# Shaping a nanobody against a TfoX domain protein

The starting design is a 124-residue nanobody, modelled against a TfoX N-terminal domain-containing protein from Alphaproteobacteria. All structures and changes in binding described here come from computation, and none has been checked by experiment.

Target: MPTKKTVTSTPAEFRRRALACAGAVEGAHMGTADFRVHGKIFATLGSPDPAWGMVKLSAQDQAMRIDAEPAAFKPATGAWGRAGCTLVKLDAVDAVTLESAIRAAWRNVPAKKPPAKKKRS

Starting nanobody: QVQLVESGGGLVQAGDSLRVSCAGSGFASRIKIAGWFRQAPGKEREFVASINRGGGTYYADSVRGRFTISRDNAESMMYLQMNSLKPEDTAVYYCAADDDSYFGPDEEDLYDYWGQGTQVTVSS

Modelled complex:
Amino acid sequence: MPTKKTVTSTPAEFRRRALACAGAVEGAHMGTADFRVHGKIFATLGSPDPAWGMVKLSAQDQAMRIDAEPAAFKPATGAWGRAGCTLVKLDAVDAVTLESAIRAAWRNVPAKKPPAKKKRS
Amino acid sequence: QVQLVESGGGLVQAGDSLRVSCAGSGFASRIKIAGWFRQAPGKEREFVASINRGGGTYYADSVRGRFTISRDNAESMMYLQMNSLKPEDTAVYYCAADDDSYFGPDEEDLYDYWGQGTQVTVSS
């Protein structure tokens, strides 16, 4: 009897889709793969462990995806989540949703980061 | 909560070394990532180096090979050893830290805790 297969994503598929974004460059920090455009991270792979990716989304898009698919998306904890860092559980997300999330993160990167003043004494 | 205090800045000559320090009330416990940023006059603040709890490090290209970040959890300290200093290293150096995941060690928006900064001036 044929068995029903769940269509899910893999680390290799995450990487391939991140690099398909125009201008994307793969690097790493502290053993975690990162994907950058204009020098800014829009996605990472392998943190907190190989089952997860991360996409940096606008607050609106993050909230929408978490609400629609809470099994696949959750905010990173603390300031990271508030800044739009959104964890993606690869074995819970299909290829279409994954590609959409990665492209949204890539499109969200500004060409120039605004200056921050909040840490001055 | 976590408080960070930098020290060790000063005036040095090009080619000299200088060590700046950050005392942090959470380095032995809740701080998962810490780092240094710097801001030169008239420029945006930029990433310098970071270190995680396990000793993994990450450096900006402009300082790689000249600067060494280190962390002493027992003493609740983080250090930046700056060798072969250049006039373009002149800046206020800020200690920064976070008690959550590290998804972009060079992304200043993702650090919750910041020190007041210490001035490093490198004369030619």
């Amino acid at each position: 009897m044929p068995t029903k297969k769940t269509v899910t994503s893999t680390p290799a598929e995450f990487r391939r889709r991140a690099l398909a974004c125009a201008g994307a460059v793969e690097g790493a920090h502290m053993g975690t793969a990162d994907f950058r455009v204009h020098g800014k991270i829009f996605a990472t792979l392998g943190s907190p462990d190989p089952a997860w990716g991360m996409v940096k989304l606008s607050a609106q898009d993050q909230a929408m995806r978490i609400d629609a698919e809470p099994a696949a998306f959750k905010p990173a904890t603390g300031a990271w989540g508030r800044a739009g860092c959104t964890l993606v559980k690869l074995d819970a997300v299909d290829a279409v949703t994954l590609e959409s999330a990665i492209r949204a993160a890539w499109r969200n990167v500004p060409a120039k980061k605004p200056p921050a003043k909040k840490k001055r004494s | 909560q976590v408080q960070l205090v930098e020290s060790g800045g000063g005036l040095v000559q090009a080619g000299d070394s200088l060590r700046v320090s950050c005392a942090g009330s959470g380095f032995a416990s809740r701080i998962k990532i810490a780092g240094w940023f710097r801001q030169a006059p008239g420029k945006e603040r930029e990433f310098v180096a970071s270190i995680n709890r396990g000793g993994g490090t990450y450096y900006a290209d402009s300082v790689r090979g000249r600067f060494t970040i280190s962390r002493d959890n027992a003493e609740s300290m983080m250090y930046l050893q700056m060798n072969s200093l250049k006039p373009e290293d002149t800046a206020v150096y800020y200690c920064a830290a976070d008690d959550d995941s590290y998804f972009g060690p060079d992304e200043e928006d993702l650090y919750d805790y910041w020190g007041q900064g210490t001035q490093v001036t490198v004369s030619s």

Residues are numbered sequentially along each chain, not by an antibody scheme. The nanobody leans mostly on its third binding loop, CDR3, where D98, D100, Y102, F103 and L110 gather around the target's W80. Binder D106, E107 and D112 form salt bridges with target R36, K56 and R82, respectively. Nearby, I33 in CDR1 and N52 and Y58 in CDR2 rest against the target's M30.

Every mutation is in the nanobody, and each variant is compared with the parent sequence, the best design up to that point.

## 1. What does S101F do in CDR3?

Result: S101F comes out ahead in the prediction and becomes the parent sequence. The serine's backbone hydrogen-bonds to target W80, whereas the phenylalanine only grazes that residue. Binder E107 also loses its hydrogen bond to the backbone of target I41, so the contacts do not explain the gain.

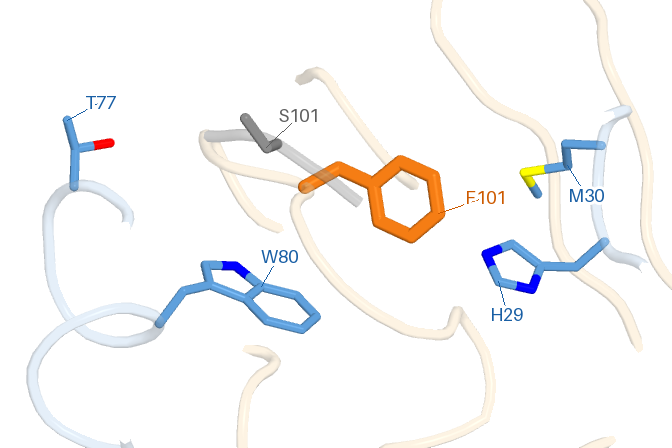
S101F near target H29, M30, T77 and W80, with the old side chain gray, the new one orange and target residues blue. Here and below, any dashes link polar atoms that lie close in one sampled model; only those that persist from model to model count as bonds in the text.

## 2. How does E108K+Y111L+D112F fare?

Result: The modelled interaction gets much weaker, with no reliable pose. In the parent, E108 and Y111 make no steady target contact, and D112 only brushes target A79. Removing two acids and adding a lysine may suit this site's basic residues poorly, though a change in CDR3's shape is also plausible.

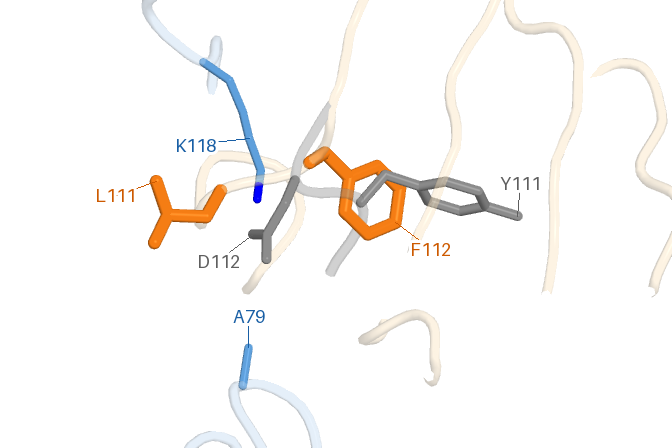
D112F and Y111L laid onto the parent's pose, with target A79 and K118.

## 3. What follows from Y58N+D109N+L110R?

Result: This variant falls far behind in the prediction and cannot be placed with confidence. Y58 in CDR2 lies against target H29 and M30 and hydrogen-bonds to R36, a reach that asparagine probably lacks. In CDR3, L110 meets target W80 and A83, while D109 has no steady partner. The loss cannot be assigned to any one mutation.

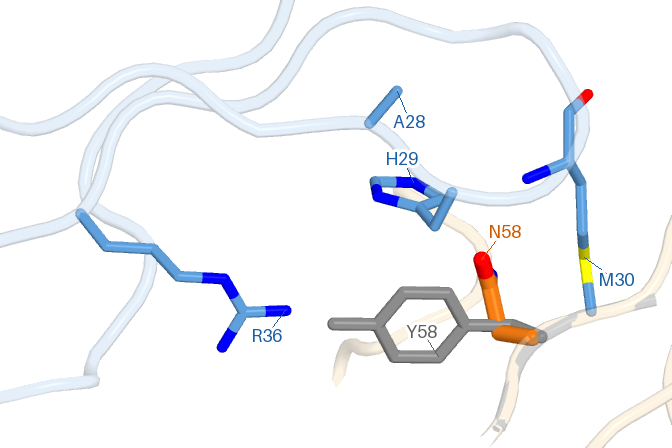
Y58N laid onto the parent's pose, beside target A28, H29, M30 and R36.

## 4. What about G56R+D100E+D109E?

Result: The modelled interaction weakens, and the pose is uncertain. Binder G56 in CDR2 sits at the edge of target M30, where arginine would add both bulk and charge. D100 hydrogen-bonds to target T77, and the longer glutamate might overshoot. D109 has no steady contact to lose.

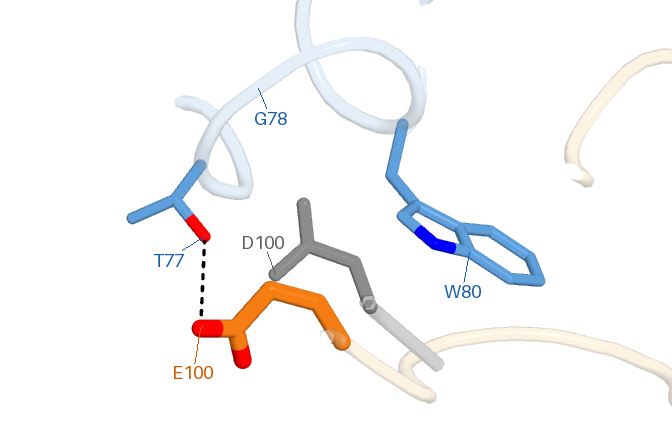
D100E with target T77, G78 and W80.

## 5. How does CDR3 respond to L110G?

Result: L110G moves ahead in the prediction and is carried forward. Leucine presses against W80 and A83 in a target helix, while glycine only skims A79 and W80. Since side-chain contact shrinks, the benefit may come from relieved crowding or a backbone that is freer to settle beside the helix.

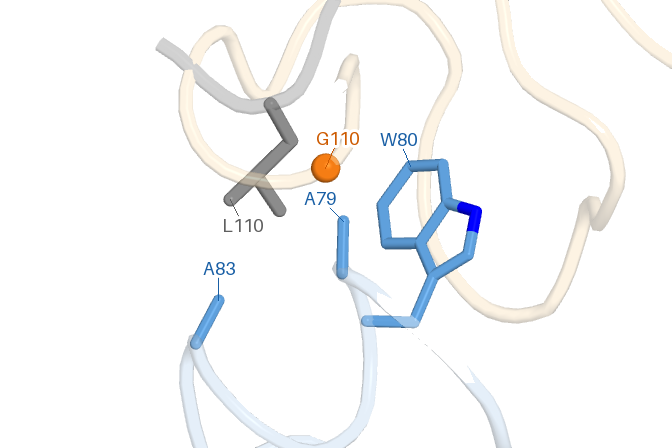
L110G beside target A79, W80 and A83.

## 6. What does S50F do in CDR2?

Result: The prediction puts S50F far behind, without a dependable pose. The small serine has only a glancing contact with target M30. An aromatic ring could suit methionine, but there may be no room for one here.

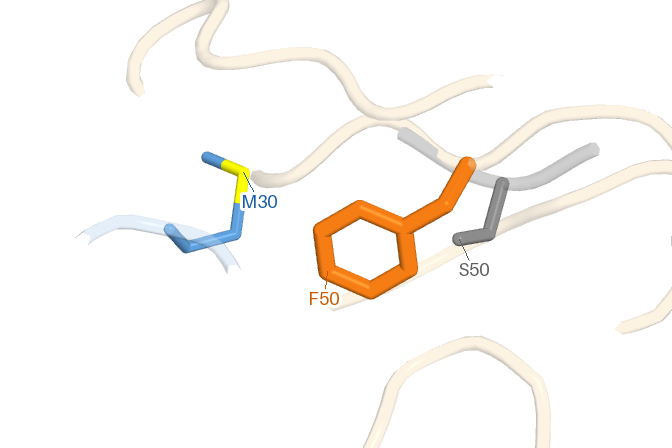
S50F next to target M30.

## 7. What happens with D98N?

Result: Predicted binding is about unchanged, and the parent sequence stays. This CDR3 aspartate lightly touches target A79 and W80, and the similarly sized asparagine still brushes W80. Elsewhere, binder D100 loses its backbone hydrogen bond to W80, F103 its contact with A43, and E107 its salt bridge with K56. The charge at 98 seems dispensable in this parent, though it is unclear why those losses cost so little.

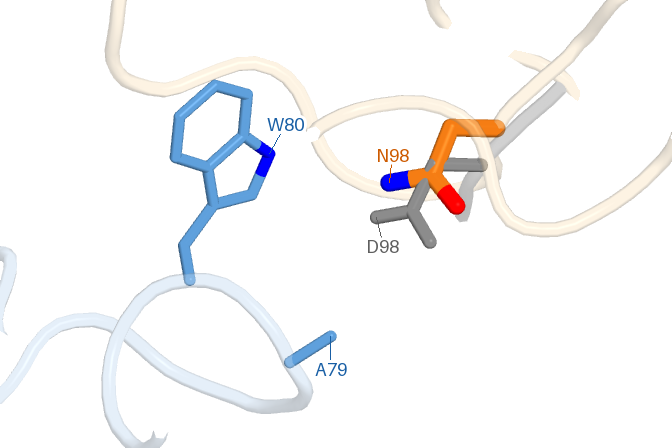
D98N with target A79 and W80.

## 8. How does P105S fare in CDR3?

Result: The modelled interaction becomes much weaker, and no trustworthy pose emerges. The proline ring nestles against target H29 and M30 and also restricts the loop's backbone. Serine offers less nonpolar surface and more flexibility, either of which could account for the loss.

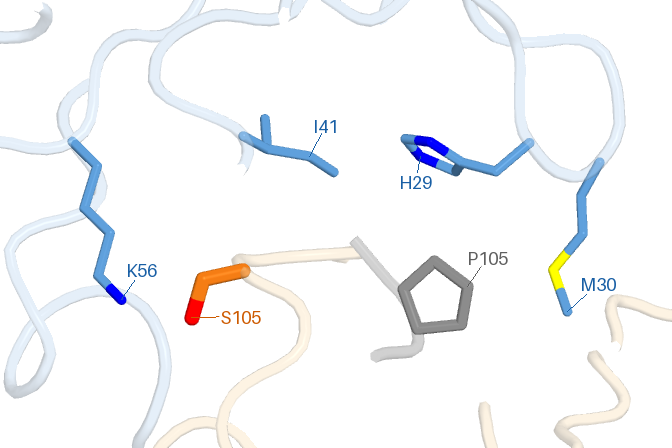
P105S laid onto the parent's pose, with target H29, M30, I41 and K56.

## 9. What does I51R do in CDR2?

Result: I51R comes out roughly level in the prediction and is not kept. Isoleucine and arginine both make only marginal contact with target M30, which suggests that this side chain contributes little directly.

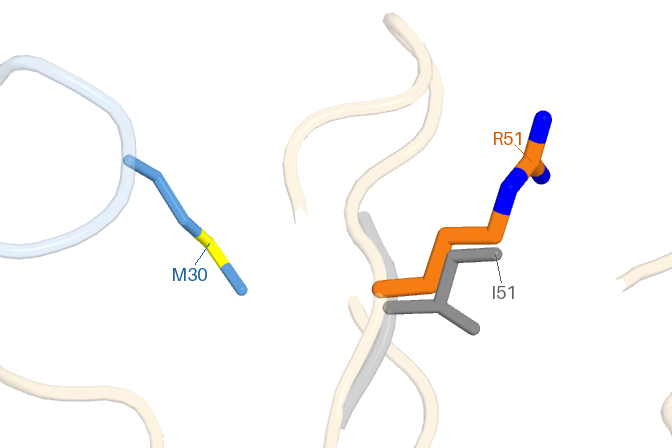
I51R near target M30.

## 10. And I51W at the same position?

Result: I51W lands far behind in the prediction, with its placement uncertain. Isoleucine's faint contact with target M30 is too little to explain this. A flexible arginine may bend out of the way where a broad, rigid tryptophan disturbs CDR2.

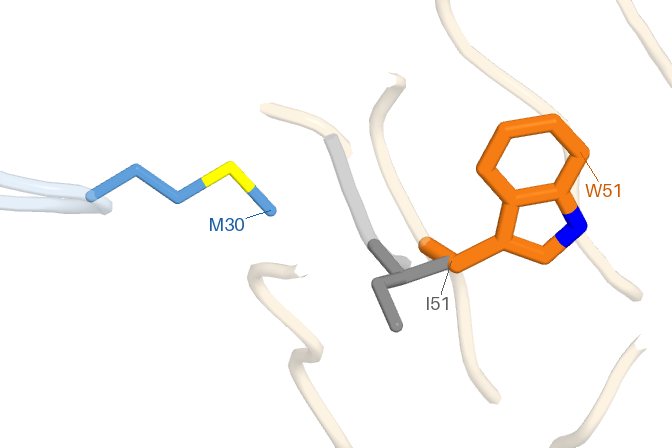
I51W near target M30.

## 11. What is the effect of E107N?

Result: The modelled interaction weakens sharply, leaving no convincing pose. In the parent's CDR3, E107 forms salt bridges with target K40 and K56 and lies against W80. Asparagine is shorter and neutral, so it probably lacks both the reach and the charge to serve those lysines.

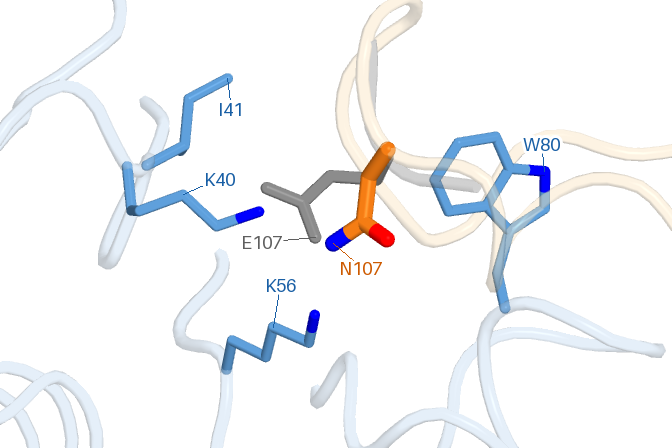
E107N laid onto the parent's pose, among target K40, I41, K56 and W80.

## 12. How does D98F+D100R+Y102L fare?

Result: This CDR3 variant trails far behind in the prediction and has no reliable pose. D100 hydrogen-bonds to target T77 and, through its backbone, to W80. Y102 also hydrogen-bonds to T77 while covering M54, A76 and W80. Reversing the charge at 100 and removing the ring at 102 could undo that fit, as could added bulk at the lightly engaged D98.

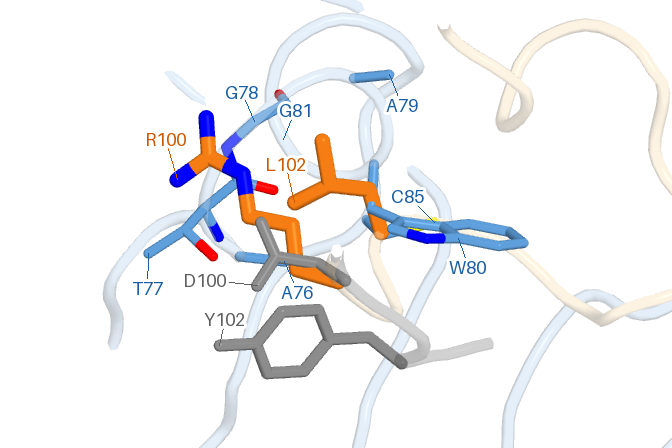
Y102L and D100R laid onto the parent's pose, with target residues including A76, T77 and W80.

## 13. What comes of D100E+Y102F+G110L?

Result: The modelled interaction is much weaker, and the pose is in doubt. Lengthening D100 and removing Y102's hydroxyl put both of their hydrogen bonds to target T77 at risk. G110L also restores the leucine that did less well than glycine beside target W80 in variant 5. Any of the three may contribute.

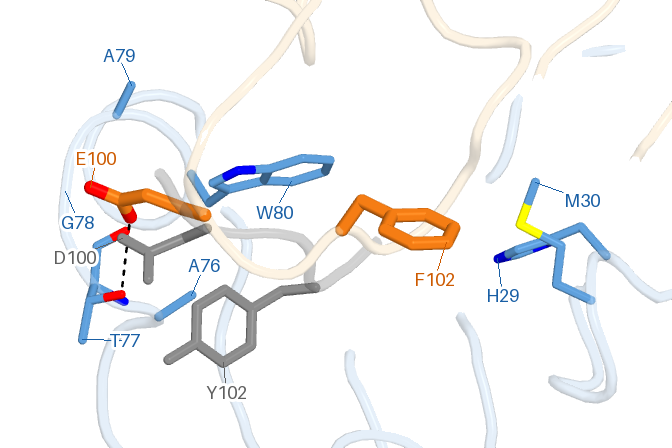
Y102F and D100E with target residues including M30, A76, T77 and W80.

## 14. What does G56S+F103G+D109E do?

Result: This variant comes out far ahead in the prediction and becomes the parent sequence. Binder S56 rests on target M30, which glycine only grazed. E109 gains a salt bridge with target K56 and contact with A83, plausibly through its longer reach. G103 keeps the backbone hydrogen bond to target H29 but gives up phenylalanine's broad contact with I41 through T44, M54 through K56, W80 and C85.

The rest of CDR3 adjusts. D98 now hydrogen-bonds to target W80, F101 meets H29, and Y102 leaves M54 and T77 while gaining L87. Removing the ring at 103 may let the loop seat differently, but no single mutation can take the credit. D109E also appears in variant 4, which fell behind, so its companions or its parent seem to matter.

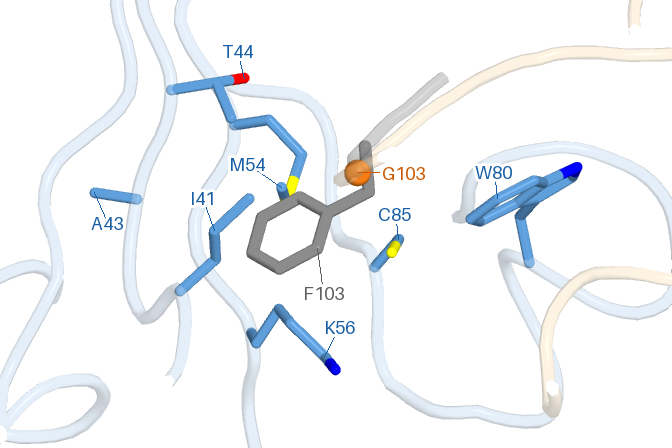
F103G with target I41, A43, T44, M54, K56, W80 and C85.

## 15. What changes with F101Y?

Result: The modelled interaction gets much weaker. Phenylalanine now lies against target H29, M30 and W80, and tyrosine keeps only M30 and W80. Binder G110 also loses its backbone hydrogen bond to W80, and Y111 its contact with the same residue. The added hydroxyl may fit poorly in this largely nonpolar spot and shift the loop.

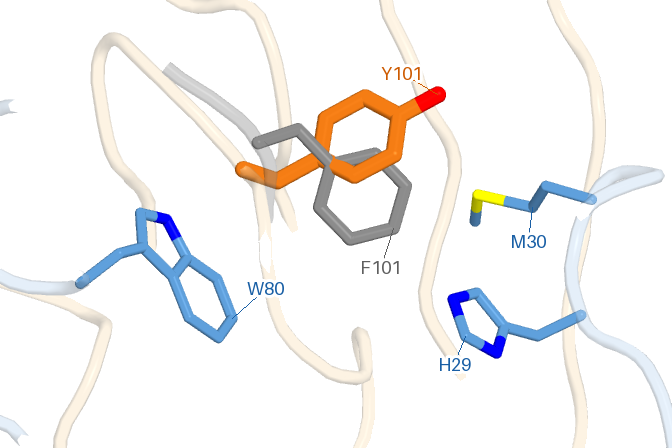
F101Y among target H29, M30 and W80.

## 16. How about D98E+D100Q+E107L?

Result: The prediction places this variant far behind and yields no confident pose. In the parent, D98 hydrogen-bonds to target W80, D100 to T77, and E107 pairs with K56 while touching I41. Longer side chains could misalign the hydrogen bonds, and leucine cannot form the salt bridge. That would agree with E107N, although the effects are not separated here.

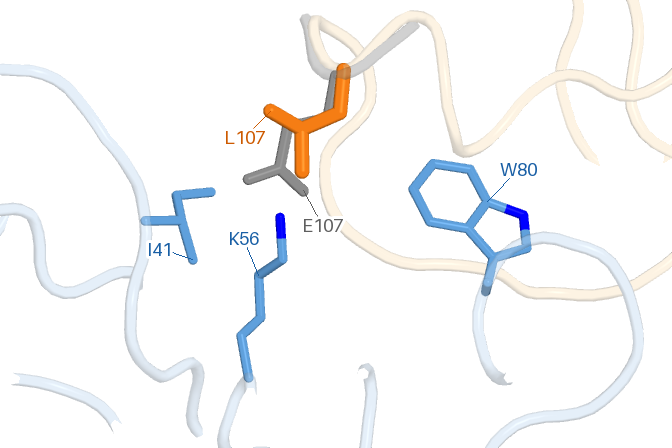
E107L laid onto the parent's pose, with target I41, K56 and W80.

## 17. How does P105S fare in the current parent?

Result: P105S again makes the modelled interaction much weaker. Serine scarcely reaches target H29 and M30, where proline sits snugly. Binder G103 loses its backbone hydrogen bond to H29, E107 its packing against K56, and E109 its contact with A83. New hydrogen bonds from binder F101 and Y102 to target S47, T44 and T77 do not compensate, suggesting that proline holds CDR3 in a more useful shape.

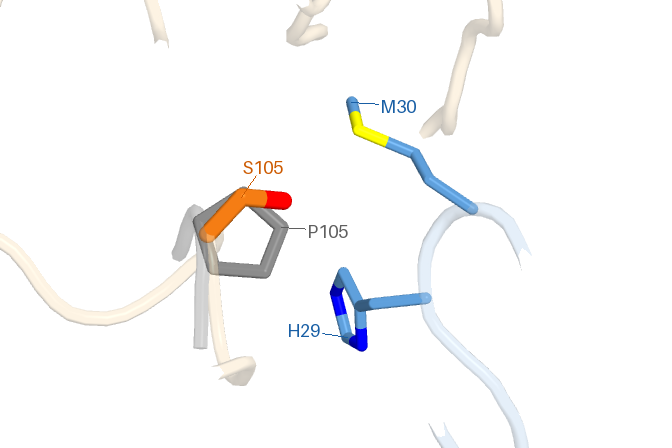
P105S beside target H29 and M30.

## 18. What does A28G do in CDR1?

Result: Predicted binding hardly moves, so the parent sequence is retained. Neither alanine nor glycine at binder position 28 makes steady contact with the target.

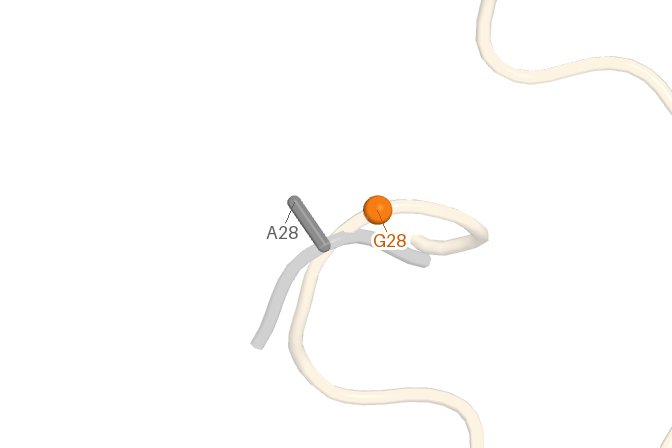
A28G, with no target residue close enough to be drawn.

## The best design and what the target wants

The best design is variant 14, which carries G56S+S101F+F103G+D109E+L110G. It comes out far ahead of the start in the prediction, with moderate confidence in its modelled interface.

Final nanobody: QVQLVESGGGLVQAGDSLRVSCAGSGFASRIKIAGWFRQAPGKEREFVASINRGGSTYYADSVRGRFTISRDNAESMMYLQMNSLKPEDTAVYYCAADDDFYGGPDEEEGYDYWGQGTQVTVSS

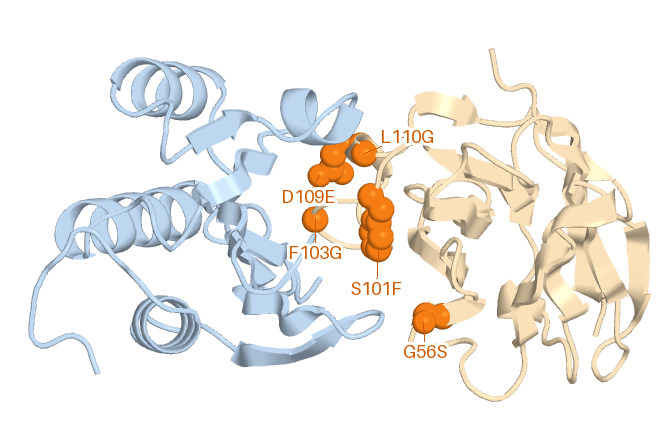
The whole final complex, with the target pale blue, the binder pale orange and side chains that differ from the start as orange spheres.

The predictions favor a CDR3 that lays rings against the target's H29, M30 and W80. The clearest cases are phenylalanine at 101, preferred to serine or tyrosine, and proline at 105, preferred to serine in both parents tested. Binder Y102 and Y111 add cover on W80, while I33, N52, S56 and Y58 line the H29 and M30 patch.

Around that core, they favor acids facing the target's basic residues: E107 and E109 at K56, D106 at R36, and D112 at R82. Only E107 was tested alone. Aspartate at 100 supplies a hydrogen bond to target T77, and every variant replacing it fell behind, always alongside other mutations.

Small residues also have a place. Glycine is favored over leucine at 110, and glycine at 103 belongs to the best combination. Both hydrogen-bond to the target through their backbones. The predictions argue against bulky aromatics at 50 and 51, a hydroxyl on the ring at 101, and giving up either the proline at 105 or the glutamate at 107.